Nanobody substitutions against the XisI protein

The target is the bacterial XisI protein: MDSTNNQLNQYRAIIEQTLTDIANYIPQDNEAPHKTLFDRNADSYGVIEVGWDDYHRVHQFIIHVELINGKVWVQADNTDLNVTRELERAGIPKSAIVLGFHSPSVRPFTEYAIA

The starting nanobody, numbered sequentially like the target: QVQLVESGGGLVQAGGSLRLSCAASGSISRILAMGWYRQAPGKQRELVAAIFGDGKTGYADSVKGRFTISRDNAKNTVYLQMNSLKPGDTAVYYCNLETVENNRNYEYWGQGTQVTVSS

In silico complex, binder last:
Amino acid sequence: MDSTNNQLNQYRAIIEQTLTDIANYIPQDNEAPHKTLFDRNADSYGVIEVGWDDYHRVHQFIIHVELINGKVWVQADNTDLNVTRELERAGIPKSAIVLGFHSPSVRPFTEYAIA
Amino acid sequence: QVQLVESGGGLVQAGGSLRLSCAASGSISRILAMGWYRQAPGKQRELVAAIFGDGKTGYADSVKGRFTISRDNAKNTVYLQMNSLKPGDTAVYYCNLETVENNRNYEYWGQGTQVTVSS
């Protein structure tokens, strides 16, 4: 029995649902809708903003989350919604979350995992 | 462009107190963290206190209970209250600001302010 593998699948499902909920919730005032982009094989999950602002191309990740060595890495969160807190609320413990957007020297000063 | 201006450093007797201030000017995007680093001669620069975008704080073990970081969001100013100062706290103290804008992280440093604690 491999409880670690079951836990990773639970994390994957939480990540996908959380990012989907956020993509549907964020107001789309700039005519660049938010879309999810999920790759379970690479364990890379994102919310991307795609569209046009007049003659300017809008194409960027606003959230990027990875599953690395059993930990959930928040690589980018460029929203006001705090994806980290949403992942916690959905059941991922603080000890399993790494704030990847913080440098290694800053991470020990947070309440989350260092790596 | 963001500029950080520190003030409040100086010479103080052991057991004394100092309050450092760091005012951030310019157009400031979303703040990830503000903090104070210090560097003594021949040592690596070390983070001693940080305050994050959500207001939570963190401290190095060497200063915990003696130093308090705080922020005045209306003035974009971060403070470091340093109490019960020891000669080992002697260092140049640097203000640091981390922001994000257009999916890019930016880091800004002040010029530093000298703190000297005499025995």
């Amino acid at each position: 029995m491999d409880s670690t593998n079951n836990q990773l699948n639970q994390y994957r499902a939480i990540i996908e649902q959380t990012l989907t909920d956020i993509a549907n919730y964020i107001p789309q005032d700039n005519e660049a809708p938010h879309k999810t982009l999920f790759d379970r094989n690479a364990d890379s999950y994102g919310v991307i903003e795609v569209g046009w602002d007049d003659y300017h191309r809008v194409h960027q990740f606003i959230i990027h989350v990875e599953l690395i060595n059993g930990k959930v890495w928040v690589q980018a969160d460029n929203t006001d919604l705090n994806v980290t807190r949403e992942l916690e609320r959905a059941g991922i413990p603080k000890s399993a979350i790494v704030l990847g957007f913080h440098s290694p020297s800053v991470r020990p000063f947070t309440e989350y995992a260092i790596a | 462009q963001v500029q950080l201006v520190e003030s409040g450093g100086g010479l103080v007797q052991a057991g004394g107190s100092l309050r450092l201030s760091c005012a951030a000017s310019g157009s400031i995007s979303r703040i990830l963290a503000m903090g104070w680093y210090r560097q003594a001669p021949g040592k690596q620069r070390e983070l001693v206190a940080a305050i994050f975008g959500d207001g939570k704080t963190g401290y190095a073990d060497s200063v915990k209970g003696r130093f308090t970081i705080s922020r005045d969001n209306a003035k974009n100013t971060v403070y470091l209250q340093m109490n019960s100062l020891k000669p080992g706290d002697t260092a140049v103290y640097y203000c640091n600001l981390e922001t994000v804008e257009n999916n890019r992280n930016y880091e800004y440093w002040g010029q530093g302010t000298q703190v000297t604690v005499s025995s």

All structures and binding effects here are computed by a model rather than measured.

How does the starting nanobody respond to D54S and Y59F in CDR2, with E98M in CDR3? Prediction: Affinity falls. The nanobody loses salt bridges from D54 to target R85 and from K56 to target E111. M98 packs against target H102, while position 59 still only grazes target F109. Lost charge pairing may explain the decline, but no substitution is isolated.

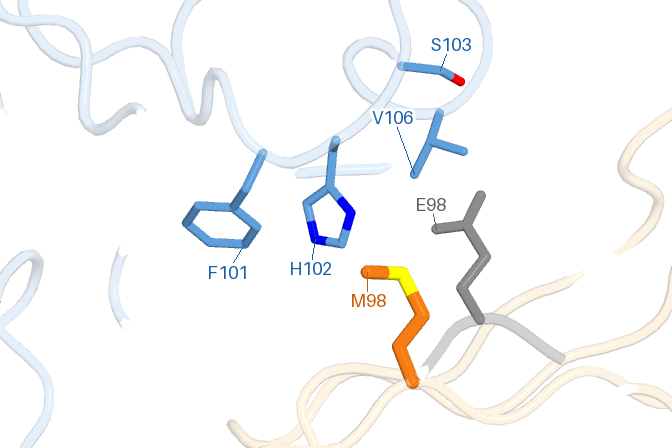
E98M near target F101, H102, S103 and V106, with the old side chain gray, the new one orange and target residues blue. Throughout, dashed lines are the polar contacts of just the one model drawn; a bond that most other predictions lack is treated as absent in the text.

What does G58F in CDR2 do? Prediction: Binding is severely impaired, and the model cannot place the mutant reliably. G58 lies just within reach of target F109, where a rigid ring may not fit.

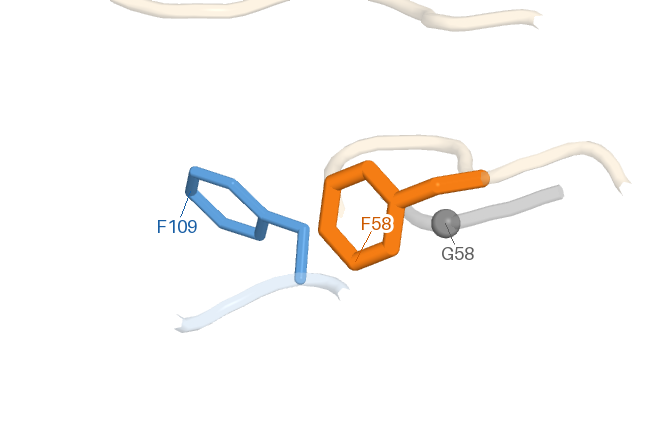
G58F beside target F109.

What about F52N and G58D in CDR2, with N103S in CDR3? Prediction: The mutant comes out far behind, without a dependable pose. F52 had packed against target H102, V106, F109 and T110, a largely nonpolar patch that asparagine would probably cover poorly. The other substitutions may also contribute.

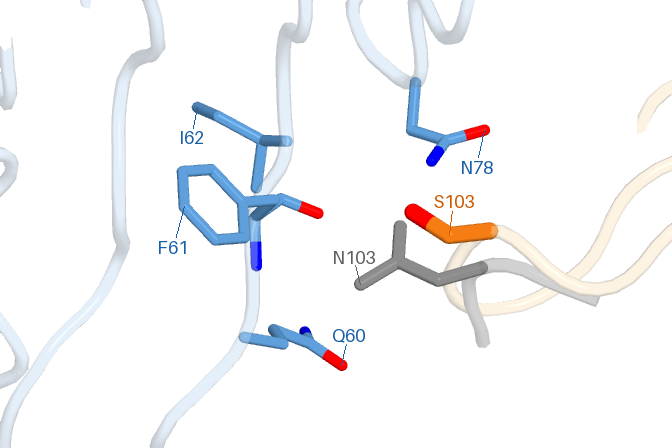
N103S laid onto the earlier pose, near target Q60, F61, I62 and N78.

Does R104N in CDR3 change anything? Prediction: Affinity is essentially unchanged. Neither side chain contacts the target consistently, and the starting sequence remains the working design.

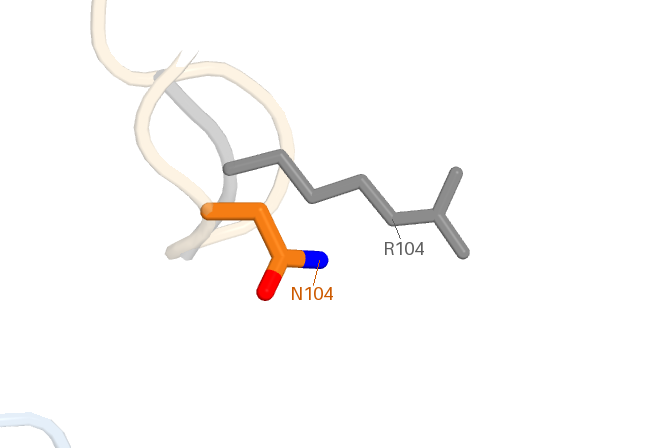
R104N, with no target residue close enough to draw.

How does a mutant with L32V in CDR1 and F52E and G58P in CDR2 fare? Prediction: It is a much poorer binder, and its placement is uncertain. Valine shortens a side chain that rested on target F101, glutamate puts charge where F52 covered nonpolar surface, and proline restricts the backbone. Any of these could be responsible.

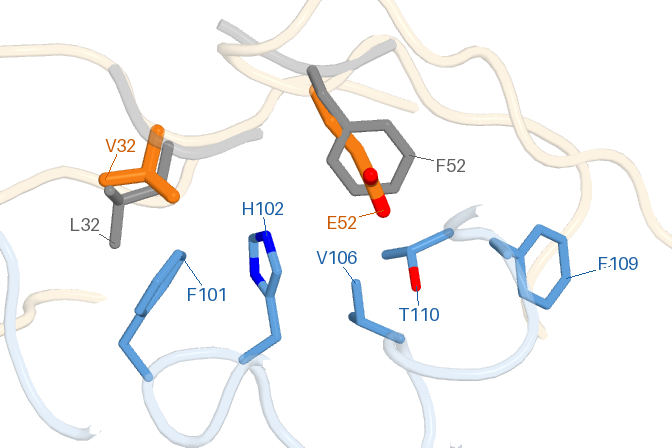
F52E and L32V laid onto the earlier pose, near target F101, H102, V106, F109 and T110.

What happens with N103S alone? Prediction: Affinity holds about level. Serine gives up asparagine's contact with target Q60 but keeps hydrogen bonds to target N78 and the F61 backbone. This points to F52N, G58D or both as the trouble in the earlier combination.

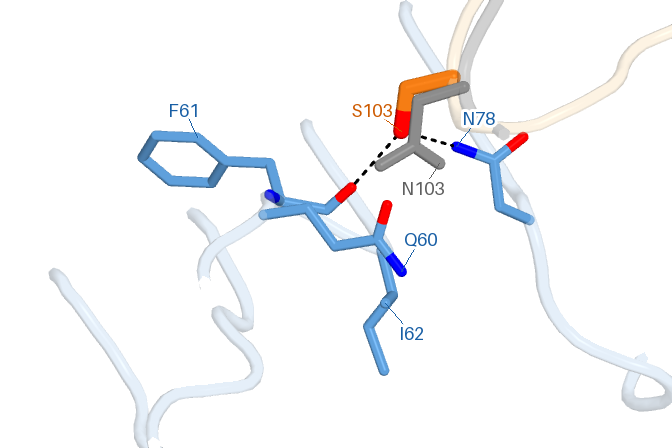
N103S near target Q60, F61, I62 and N78.

What follows from L32R, T57V and E98Q, one in each CDR? Prediction: Affinity drops. R32 packs against target F101 and H102 and hydrogen-bonds to the D77 backbone, but nanobody N105 loses its bond to the target F101 backbone. Positions 57 and 98 stay marginal contacts. The cost cannot be assigned to one substitution.

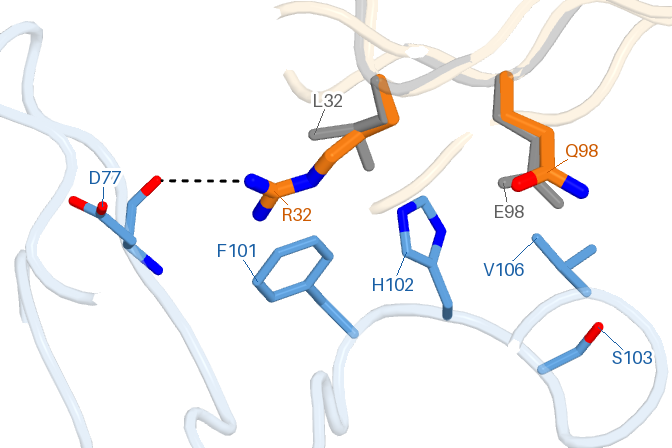
L32R and E98Q near target D77, F101, H102, S103 and V106.

How does N103F in CDR3 compare? Prediction: Affinity rises, and this mutant becomes the working design. The ring trades asparagine's hydrogen bonds for packing against target Q60, I62 and N78, suggesting that covering this surface is worth more than bonding to it. Elsewhere, nanobody Y37 now packs against target S105, and nanobody E98 hydrogen-bonds to the side chain and backbone of target S103.

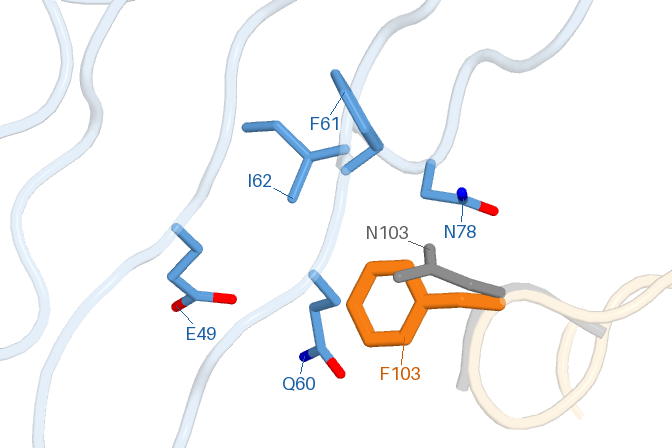
N103F near target E49, Q60, F61, I62 and N78.

What is the effect of K56S in CDR2 with V100T and N105Y in CDR3? Prediction: The mutant roughly ties with the working design and is not kept. T100 hydrogen-bonds to target N78, while Y105 packs against target A76 and F101 and bonds to the D77 backbone. Removing K56 sacrifices its salt bridge to target E111, though it also ends a like-charge approach to target K94. Gains and losses may cancel.

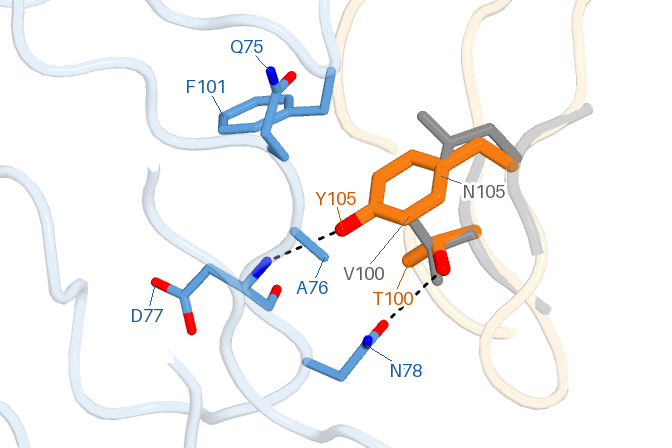
N105Y and V100T near target Q75, A76, D77, N78 and F101.

What does R30A in CDR1 do? Prediction: It impairs binding. Alanine cannot replace arginine's hydrogen bond to the target D77 backbone, and nanobody Y37 also loses its packing on target S105. The long polar side chain probably helps anchor CDR1.

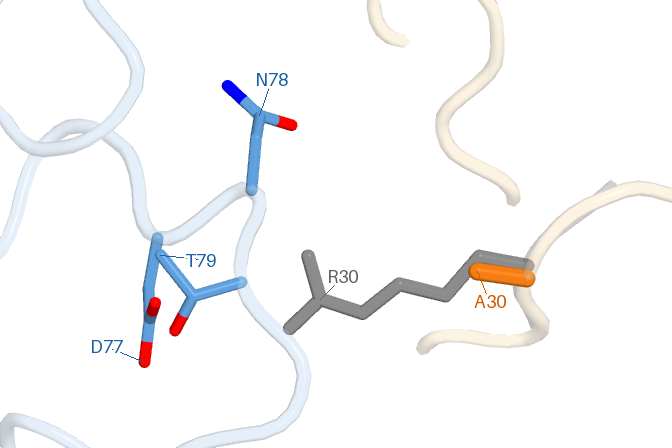
R30A near target D77, N78 and T79.

What if V100T and N105Y are combined with A33V in CDR1? Prediction: The mutant comes out ahead, and all three substitutions enter the working design. T100 and Y105 make the same contacts as before. V33 packs against target H102 and V106, which alanine hardly reached, although nanobody L32 loses its packing on target F101. The advantage over the earlier combination could come from adding V33, keeping K56 or both.

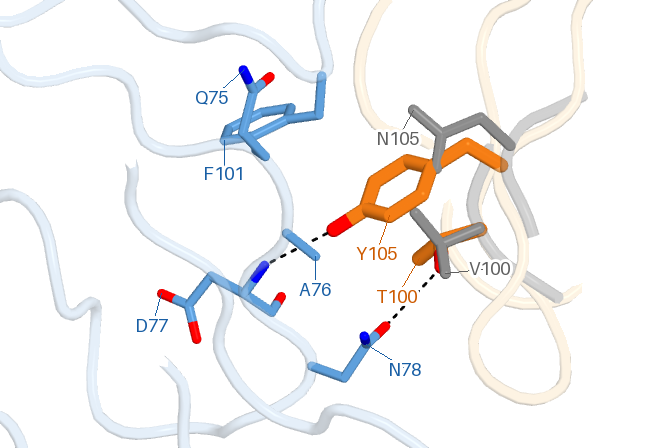
N105Y and V100T near target Q75, A76, D77, N78 and F101.

How does E101L in CDR3 fare? Prediction: It makes a better binder and is carried forward. Neither side chain has a lasting contact with the target, and nanobody T100 even loses its hydrogen bond to target N78. The contacts do not explain the gain.

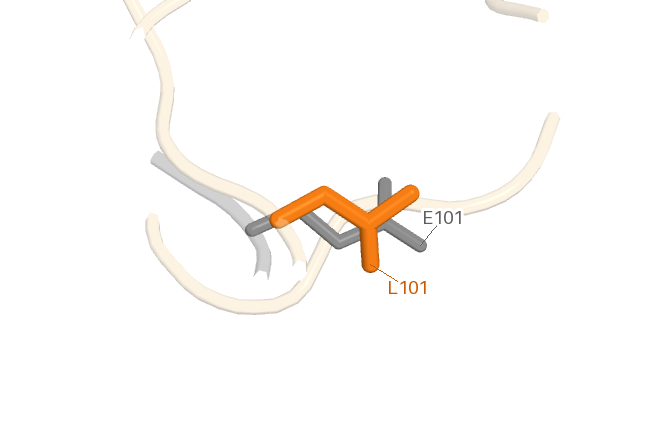
E101L, with no target residue close enough to draw.

What happens with G58R in CDR2? Prediction: Affinity scarcely moves, so glycine stays. Arginine packs against target F109 without evident benefit. Size alone therefore may not explain the G58F result: a flexible chain might fit where a ring cannot, though the working design has also changed since then.

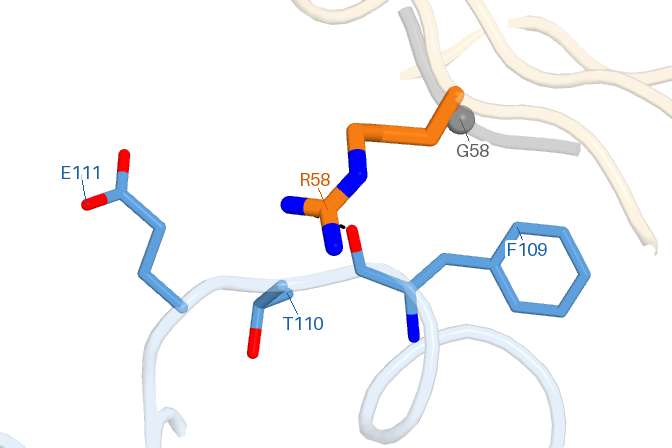
G58R near target F109, T110 and E111.

What does E98Q in CDR3 do by itself? Prediction: Affinity falls sharply. E98 now packs against target H102 and hydrogen-bonds to both H102 and S103, whereas glutamine only brushes target S103 and V106. Packing is also lost between nanobody V33 and target V106, nanobody Y37 and target S105, and nanobody Y105 and target A76. The similarly sized amide lacks the charge and accepts hydrogen bonds less well, so the carboxylate appears to hold this region together.

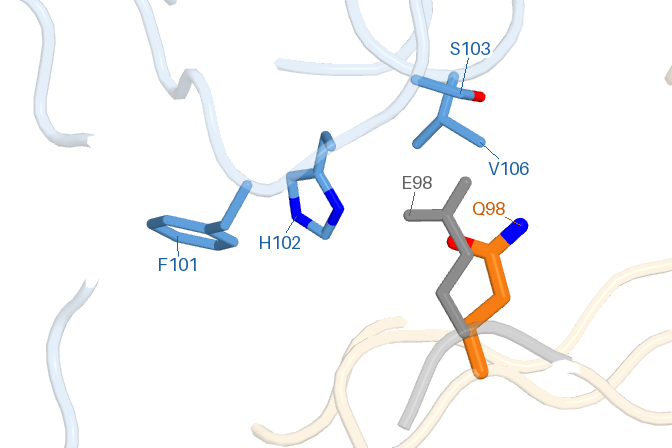
E98Q near target F101, H102, S103 and V106.

What about F52P in CDR2? Prediction: The mutant falls far behind, and no credible complex emerges. Proline removes the ring covering target H102, V106, F109 and T110 and may also distort the loop. Every mutant lacking F52 has a similar predicted outcome, consistent with a central role for that ring.

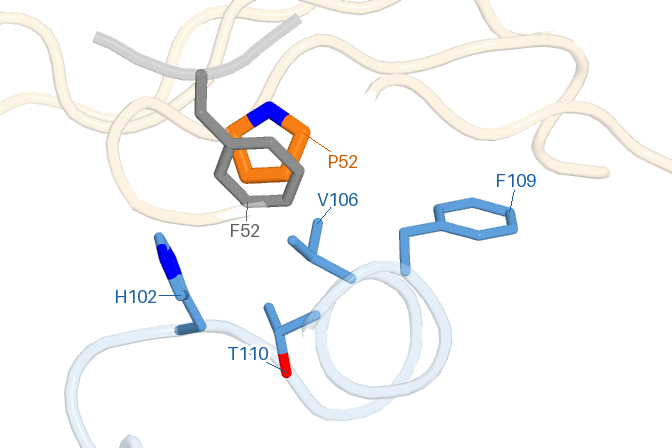
F52P near target H102, V106, F109 and T110.

Does F103Y in CDR3 make a difference? Prediction: The two designs are about even, and F103 is retained. Tyrosine packs against the same target residues, Q60, I62 and N78. The ring seems to matter here, while the hydroxyl adds little.

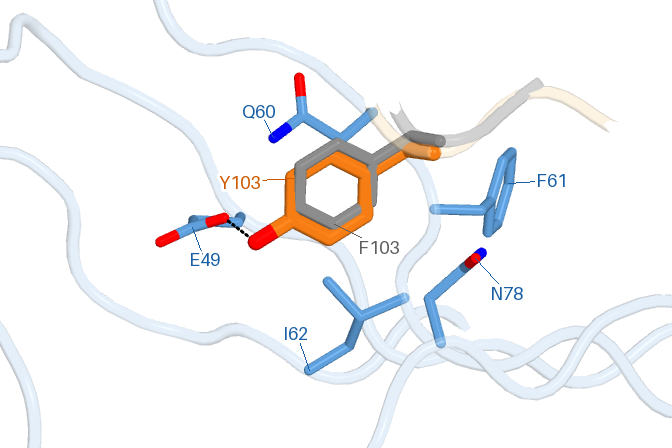
F103Y near target E49, Q60, F61, I62 and N78.

How does L32I in CDR1 compare? Prediction: It is a poorer binder. Isoleucine packs against target F101, whereas leucine now only skims F101 and H102, so the contacts do not account for the decline. Branching closer to the backbone might suit the loop less well.

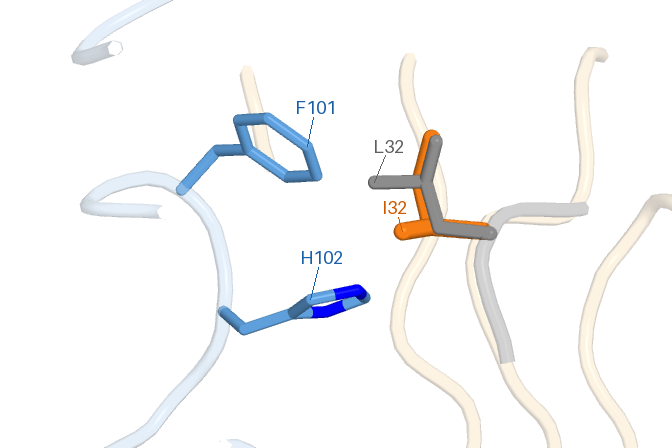
L32I near target F101 and H102.

What is the effect of Y105L in CDR3? Prediction: Affinity drops steeply. Leucine hardly reaches target F101, losing tyrosine's packing on target A76 and F101 and its hydrogen bond to the D77 backbone. Nanobody E98 also loses its bond to the target S103 backbone. Hydrophobicity alone seems insufficient to replace tyrosine's reach and hydrogen bonding.

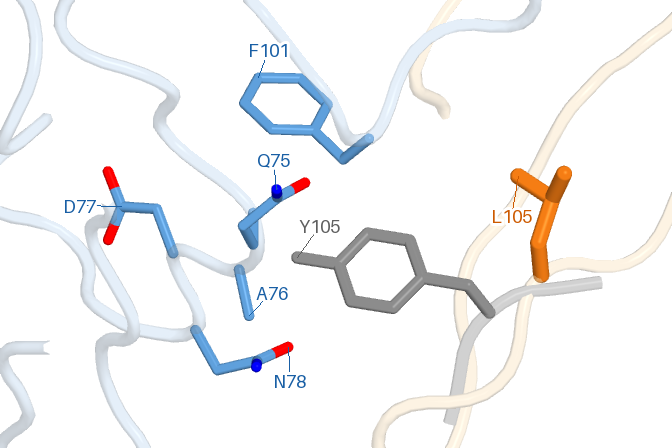
Y105L near target Q75, A76, D77, N78 and F101.

The best design overall carries A33V, V100T, E101L, N103F and N105Y. It has a confidently modelled interface and is a far better predicted binder than the start.

Its sequence is: QVQLVESGGGLVQAGGSLRLSCAASGSISRILVMGWYRQAPGKQRELVAAIFGDGKTGYADSVKGRFTISRDNAKNTVYLQMNSLKPGDTAVYYCNLETTLNFRYYEYWGQGTQVTVSS

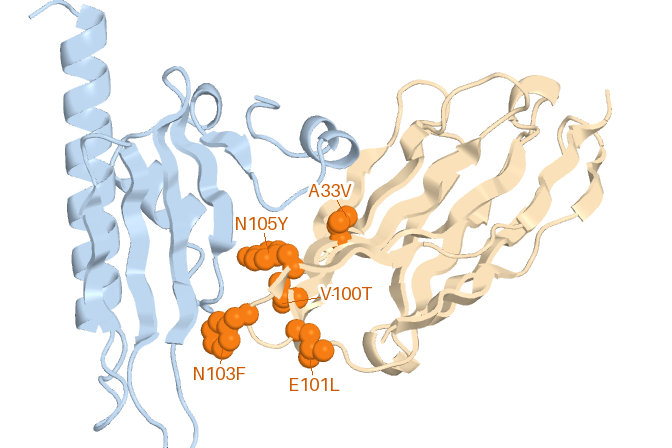
The final complex, with the target pale blue, the nanobody pale orange and side chains that differ from the start as orange spheres.

For this target, the predictions favor nonpolar cover over H102, V106, F109 and T110, supplied by nanobody F52 with V33 and framework L47 alongside. They favor an aromatic ring at nanobody position 103 against target Q60, I62 and N78, and tyrosine at 105 against target A76, D77 and F101. The main polar anchors are nanobody E98, bonding to target H102 and S103, and nanobody R30, bonding to the target D77 backbone. Nanobody K56 pairs with target E111, though its contribution is not isolated, and leucine is preferred to glutamate at nanobody position 101 for reasons that remain unclear.

In the nanobody, the predictions argue against replacing F52, neutralizing E98, shortening R30 or Y105, and placing phenylalanine at 58 or isoleucine at 32. An added contact does not by itself mean higher predicted affinity.